Client: How does a nanobody grip a patch of loops, helices and short strands where polar side chains and exposed backbone mingle with small greasy surfaces? My target is the malonyl-CoA O-methyltransferase BioC.

The target sequence is: MLLSHDLPPSPWVARWSHLLAPGATVLDVACGAGRHMQWFAQRGHAATGVDRAPEAIASASRFGHAMLADIEDGPWPFAGQLFGAVVVTNYLWRARLPDIVAAVAPGGVLLYETFAAGNESVGKPSRPDFLLQPGELLAACAGLRVVAYEDGFLADPERFVQRIAAVRPPEGLARSPLRYPL

The starting nanobody is: QVQLVETGGGLVQAGGSLRLSCVASGGISSILQMGWFRQAPGKERDFVAGINLKDDISYYQDSVKGRFTISRDNAKNTVYLQMNSLKPEDTAVYYCKAVPSTSGVVAPNKQVWGRGTLVTVSS

Predicted structure:
């Protein structure tokens, strides 16, 4: 398996990336070697990544600001800071879901995809701690406008996933209803 | 507080060249990225070119690759956009953007835009 920044972006992230405002800042949570940071930087977005792995951060720093931190232990490193998009793939630490959602700026987007219950029947991760329960991302995003949500099975490779694209409405009054293209 | 001033816009014939400059001033700290966007009438602001100031890696919209070059002068906190082989569809207001690295994190409200410079390419 390729674990480098040369891996393509998640198809979910690419599919819904048009929801981002031009030049929007991006936080990539558990960014690894920076495949999403690179993909967004190539499209004019300033990317910030956070990961606990030093070798991943060494690679990711080529594509933006890459912070070495363990967000499962210690304070949330981005308190009081907001991003035009927050991107999370293949990562779940439930204690941090509120902080991750709160990091989405007004007018910003959350793109989140990870393994769901049932995945223990087809591979790893298999521990309940790493698997989203039915509806869990919907509940975590209760304060956001959900544009797209899937909770199901993908065959290639086989995996149970839950994934969401949700927006935080911009502040202020709008003269017309906001349009979120599908 | 960072301020961006674009210069170098103007009227040019198709096939011609222009060089845009963006000077960053004010309460400058380390800048992570700088780049150029453009907005044609009736369209959304669109990415043109960007540069990561840590390692000089640059990125280009496909339609400008090979014609436009982004570069920088660290001593002057200036980023340039050399635009060659200009086409009428390059007509737009060109905006400079800077992403300060203060605190190591960028919020949408901390990203800085210039006021823009008009480029008109006549056929």
């Amino acid at each position: 398996m390729l674990l480098s920044h040369d891996l393509p972006p998640s198809p979910w992230v690419a599919r819904w990336s048009h929801l981002l405002a031009p030049g929007a800042t991006v936080l990539d949570v558990a960014c690894g070697a920076g495949r999403h940071m690179q993909w967004f930087a190539q499209r004019g977005h300033a990317a910030t990544g956070v990961d606990r792995a030093p070798e991943a951060i060494a690679s990711a720093s080529r594509f933006g600001h890459a912070m070495l931190a363990d967000i499962e232990d210690g304070p949330w490193p981005f308190a009081g800071q907001l991003f035009g998009a927050v991107v999370v793939t293949n990562y779940l630490w439930r204690a941090r879901l509120p902080d991750i959602v709160a990091a989405v700026a007004p007018g910003g987007v959350l793109l989140y995809e990870t393994f769901a219950a049932g995945n223990e029947s087809v591979g790893k991760p298999s521990r309940p701690d790493f698997l989203l329960q039915p509806g869990e991302l919907l509940a975590a995003c209760a304060g956001l406008r959900v544009v797209a949500y899937e909770d199901g099975f993908l065959a290639d490779p086989e995996r149970f996933v839950q994934r969401i694209a949700a927006v935080r409405p911009p502040e202020g009054l709008a003269r017309s209803p906001l349009r979120y293209p599908l | 507080q960072v301020q961006l001033v674009e210069t170098g816009g103007g009227l040019v014939q198709a096939g011609g060249s222009l060089r845009l400059s963006c000077v960053a001033s004010g309460g400058i700290s380390s800048i992570l990225q700088m780049g150029w966007f453009r907005q044609a009438p009736g369209k959304e602001r669109d990415f043109v070119a960007g540069i990561n100031l840590k390692d000089d890696i640059s990125y280009y919209q496909d339609s400008v690759k090979g014609r436009f070059t982004i570069s920088r002068d660290n001593a002057k906190n200036t980023v340039y956009l050399q635009m060659n082989s200009l086409k009428p569809e390059d007509t737009a207001v060109y905006y400079c953007k800077a992403v300060p690295s203060t605190s190591g994190v960028v919020a949408p409200n901390k990203q800085v835009w210039g006021r823009g410079t008009l480029v008109t390419v006549s056929s």

Consultant: It has to cover the greasy parts while compensating any polar group it strips of water. All structures and binding effects here are computed estimates, untested by experiment. Numbering runs sequentially along each chain, with no antibody scheme.

Client: The first step is G104E in the binder's CDR3, where glycine has no steady target contact. Is it worth pursuing for binding?

Consultant: No, it is predicted to bind far worse, with no reliable pose. Lost contacts don't explain that. The loop may need glycine's backbone freedom or have no room for a charged side chain.

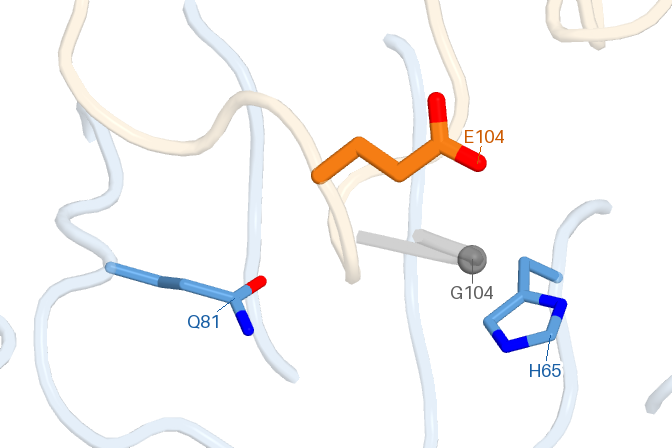
G104E overlaid on the parent's pose near target H65 and Q81, with the old side chain gray, the new one orange and target residues blue. Here and below, any dashes link polar atoms that lie close in one sampled model; the text follows the consensus of the predictions, so the two can differ.

Client: Consider V106Y+A107S+Q111E in CDR3. V106 and A107 graze target L82, while Q111 rests on target T25 and hydrogen-bonds to the G23 backbone. Would you expect these to help engagement?

Consultant: No, they should hinder it greatly, and the model finds no convincing arrangement. Glutamate cannot donate a hydrogen bond as glutamine can, and tyrosine adds bulk, but the three effects can't be separated.

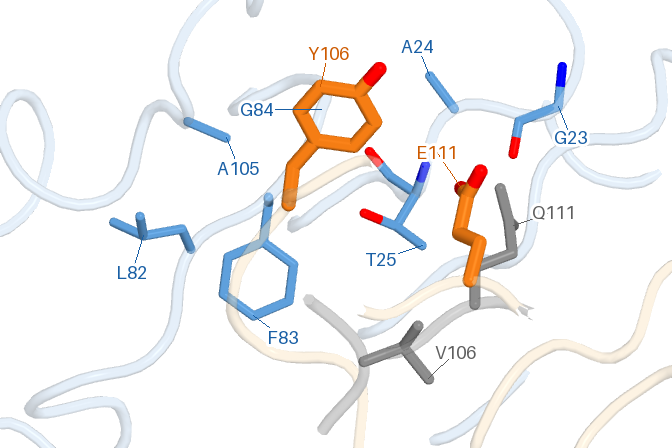
V106Y and Q111E overlaid on the parent's pose, near target G23, T25, L82 and F83.

Client: In the same loop, V105 brushes target Q81, and V106 and A107 brush L82. Weaker or stronger: the binder with V105T+V106P+A107L?

Consultant: Stronger, by prediction, so this becomes the parent sequence. P106 lies against target M67, L107 lightly meets H65, and T105 has no steady partner. Proline may hold the loop in a useful shape, though no single change can take the credit.

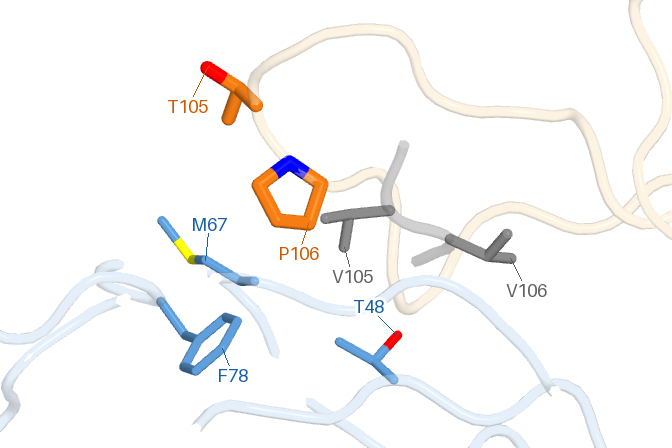
V106P and V105T, with the old binder overlaid on the new pose, near target T48, M67 and F78.

Client: CDR3's P108 sits against target Q81 and F83. Suppose P108V were present. Would the binder become poorer?

Consultant: Yes, much poorer in the prediction, with no dependable pose. Valine is similarly small and nonpolar, so proline's ring shape or its restraint on the backbone probably matters.

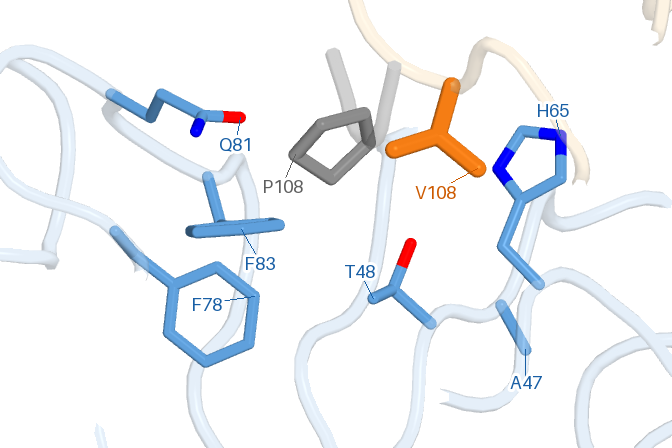
P108V overlaid on the parent's pose, near target H65, Q81 and F83.

Client: S101 in CDR3 makes no lasting contact with the target. Is S101T worth pursuing?

Consultant: No, its predicted binding is worse. Threonine finds no partner either. Elsewhere, binder Q33 meets target A46, and hydrogen bonds form from binder K97 to the G23 backbone and from the binder's G104 backbone to H65. Binder N109 loses its bond to the target's L82 backbone. These shifts don't clearly explain the decline.

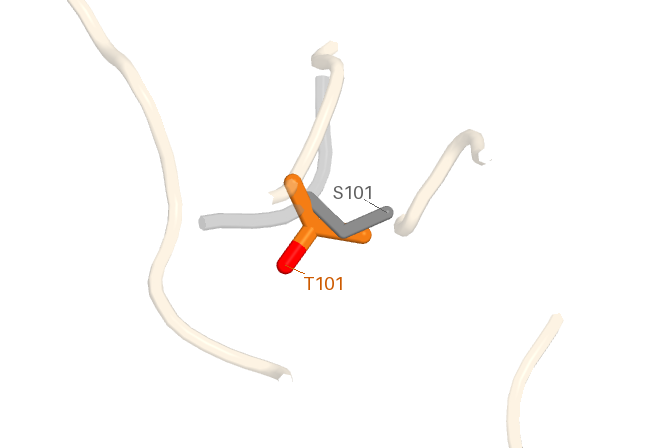
S101T, with the old binder overlaid on the new pose and no target residue close enough to draw.

Client: Y59 in CDR2 leans on target A41 and Q42. In CDR3, T102 rests on target H65 and L107 skims it. Would you expect Y59T+T102N+L107N to help?

Consultant: No, they should badly hinder engagement, and the modeled placement is uncertain. Losing an aromatic ring and nonpolar surface near H65 could both hurt, but the cost can't be assigned to one change.

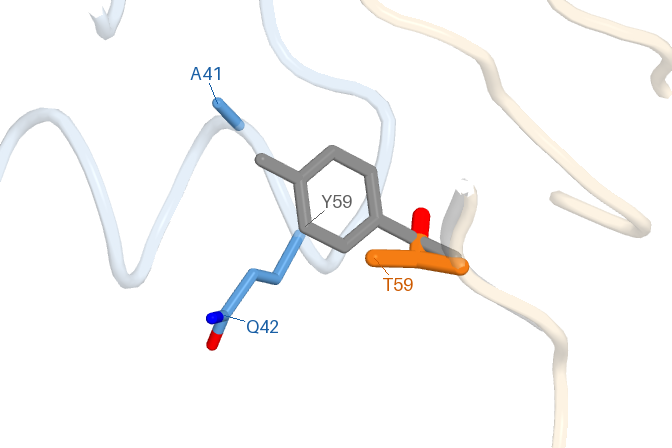
Y59T overlaid on the parent's pose, near target A41 and Q42.

Client: Take Y59F alone, at that same contact with target A41 and Q42. Weaker or stronger?

Consultant: Stronger in the model, and it joins the parent sequence. F59 keeps both partners and adds target F63. Binder Q33, F47 and I57 gain contacts with target A46, Q42 and R62, respectively. Binder L32 leaves target G64, and binder N52 and N109 lose their bonds to the R62 and L82 backbones. Without its hydroxyl, the ring probably settles more easily between these two helical stretches.

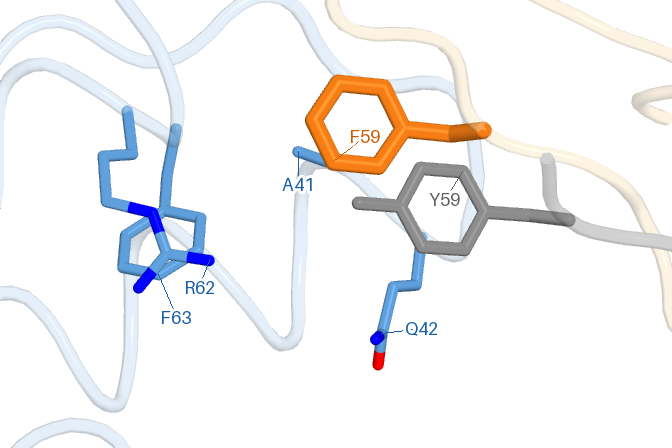
Y59F with target A41, Q42, R62 and F63.

Client: Binder F59 now touches target A41, Q42 and F63. Suppose F59G were present. Would the binder be poorer?

Consultant: Yes, far poorer by prediction, with no trustworthy pose. Glycine removes the side chain that links those helices, and it may loosen the binder's own backbone too.

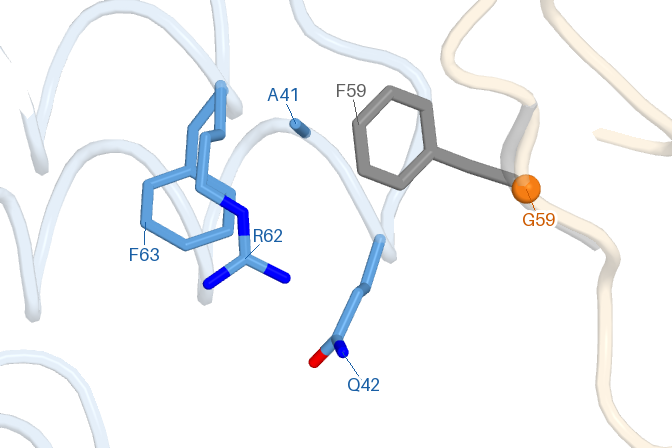
F59G overlaid on the parent's pose, near target A41, Q42, R62 and F63.

Client: Is F59Q worth pursuing, with glutamine replacing the ring against target A41, Q42 and F63?

Consultant: No, computed binding is far worse, and the pose is unreliable. Glutamine has reach, but a flexible polar chain seems a poor substitute for a flat nonpolar face.

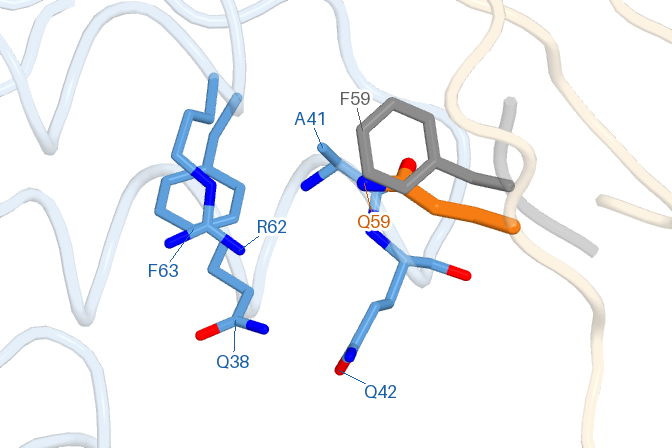
F59Q with target Q38, A41, Q42, R62 and F63.

Client: In the present parent sequence, P108 contacts target T25 and F83. Would you expect P108T to help?

Consultant: No, it should hinder engagement. T108 stays against F83 and hydrogen-bonds to the target's L82 backbone, but loses T25. That bond apparently doesn't repay the loss of proline. Like valine, threonine branches close to the backbone, which may suit this spot poorly.

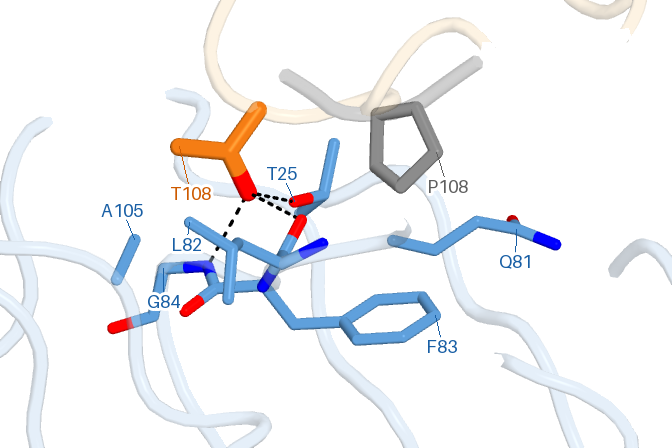
P108T with target T25, Q81, L82 and F83.

Client: V99 in CDR3 only just reaches target A46. Weaker or stronger with V99P?

Consultant: Much weaker, the prediction says, and no clear pose emerges. So slight a contact hardly accounts for that. Proline removes a backbone NH and restricts bending, which may distort the start of the loop.

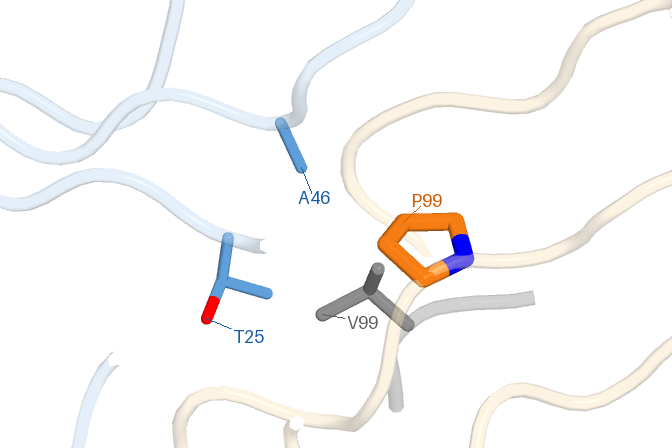
V99P with target T25 and A46.

Client: Q33 in CDR1 lies on target A46. Suppose Q33W were present. Would the binder become poorer?

Consultant: No, it is predicted to be better, and the parent sequence takes the change. W33 keeps the A46 contact, binder V99 gains target T25, and framework F37 loses target P22. The broad indole probably covers alanine's small nonpolar surface better than an amide does.

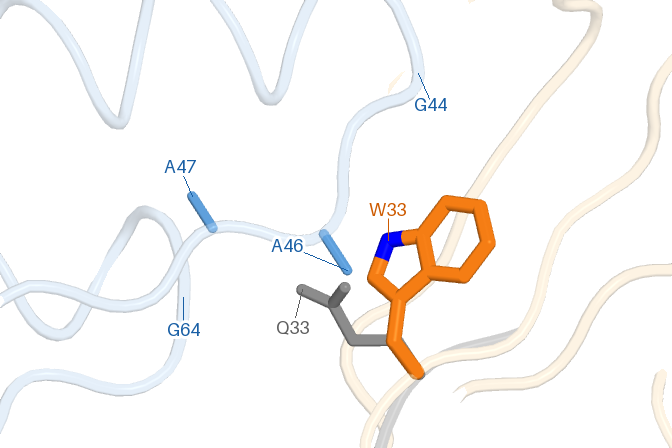
Q33W with target G44, A46, A47 and G64.

Client: Is F59L worth pursuing? It again replaces the ring on target A41, Q42 and F63.

Consultant: No, modeled binding is far worse, without a credible pose. Leucine is hydrophobic, so greasiness alone seems insufficient. Together with glycine and glutamine, it points to a need for the ring's size and flatness.

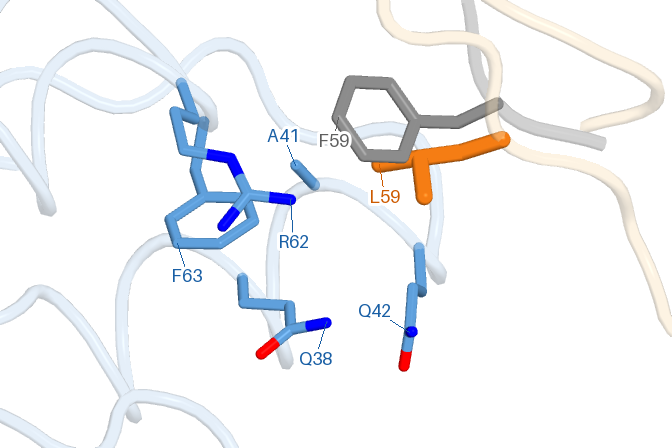
F59L with target Q38, A41, Q42, R62 and F63.

Client: In CDR1, L32 contacts target H65 and W33 contacts A46. P108 touches target T25, Q81, L82 and F83. Would you expect L32F+W33Y+P108H to help?

Consultant: No, predicted engagement is about the same, so the parent sequence stays. F32 spans target A46, G64 and H65, and Y33 keeps A46. H108 meets target A24, T25, F83 and G84, hydrogen-bonding to T25 and the G84 backbone. Binder F37 regains target P22, and binder T105 bonds to H65 and touches Q81, while V99 loses T25. Rings at all three positions seem tolerable together, though gains may mask losses.

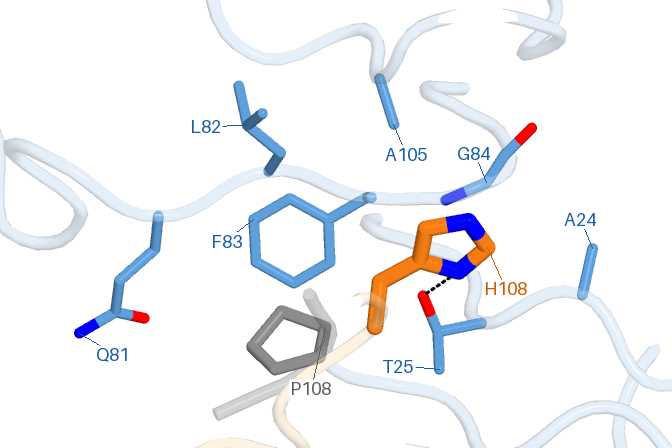
P108H with target A24, T25, F83 and G84.

Client: W33 covers target A46, CDR2's N52 grazes R62, F63 and G64, and F59 meets A41, Q42 and F63. Weaker or stronger with W33F+N52V+F59Y?

Consultant: Far weaker, as computed. F33 touches target G44 and A46, V52 meets F63, and Y59 keeps only A41 and Q42. Binder L32 gains target G64, but P108 loses L82, and binder K54 loses its hydrogen bonds to the S61 and G64 backbones. Those lost bonds and the restored hydroxyl are plausible costs, though this step isolates neither.

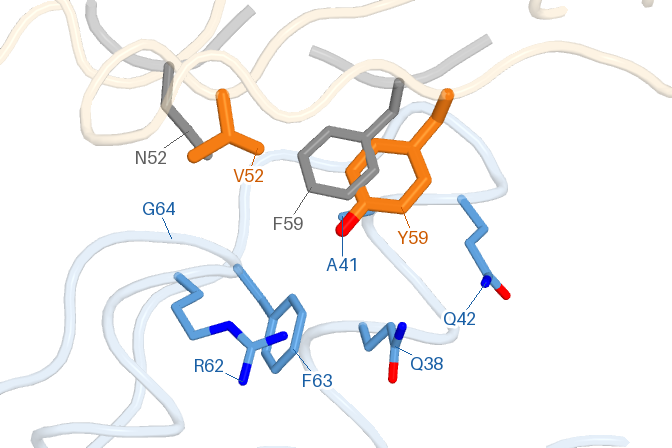
F59Y and N52V with target A41, Q42, R62, F63 and G64.

Client: Binder P106 now rests on target H65. Suppose P106T were present. Would the binder be poorer?

Consultant: Yes, far poorer in the model, with no settled pose. This supports the idea that proline shapes CDR3 here while offering histidine a compact ring to lean on.

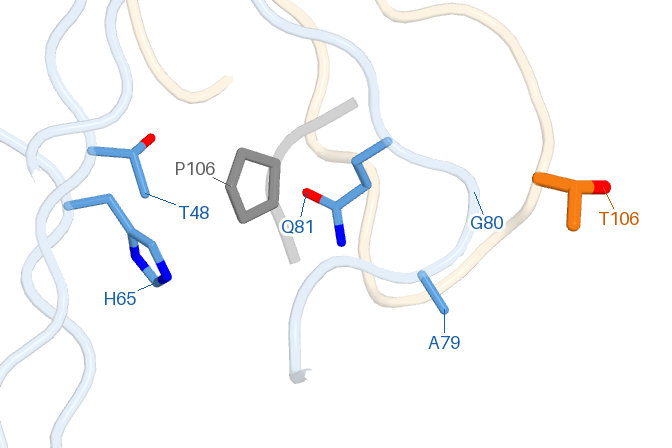
P106T overlaid on the parent's pose, near target T48, H65 and Q81.

Client: Which design comes out best overall?

Consultant: The one carrying Q33W+Y59F+V105T+V106P+A107L. It is predicted to bind far better than the start, with a confidently modeled interface.

Its sequence is: QVQLVETGGGLVQAGGSLRLSCVASGGISSILWMGWFRQAPGKERDFVAGINLKDDISFYQDSVKGRFTISRDNAKNTVYLQMNSLKPEDTAVYYCKAVPSTSGTPLPNKQVWGRGTLVTVSS

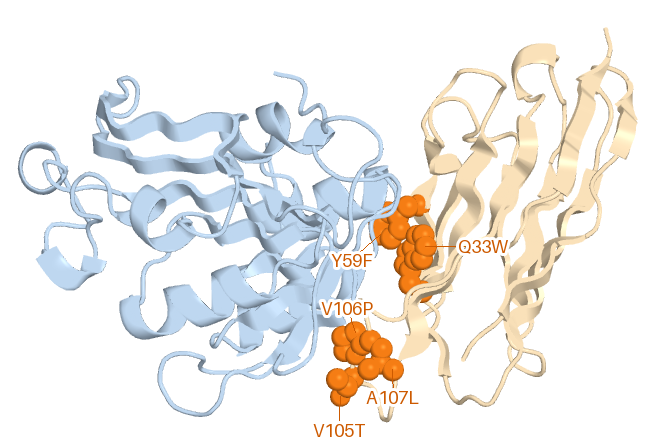
The final complex, with the target pale blue, the binder pale orange and side chains that differ from the start as orange spheres.

Client: So what does this target want from a binder?

Consultant: The predictions favor rings on its nonpolar patches: phenylalanine at binder 59 against target A41, Q42 and F63, and tryptophan at 33 over A46. In CDR3 they favor proline at 106 against target H65, and at 108 against T25, Q81, L82 and F83, where histidine is tolerated alongside other changes.

Around these, binder K54 hydrogen-bonds to the target backbone at S61 and G64, and K97 does so at G23. Binder L32, I57 and V99 cover target H65, R62 and T25, while framework F37, R45 and F47 meet P22, G23, R43 and G44. Most of these supporting positions are never varied alone, so their preferences are less certain.

The predictions argue against nonaromatic residues at binder 59, valine or threonine at 108, threonine at 101 or 106, proline at 99 and glutamate at 104. Even CDR3 residues with little target contact deserve care, probably because they set the loop's shape.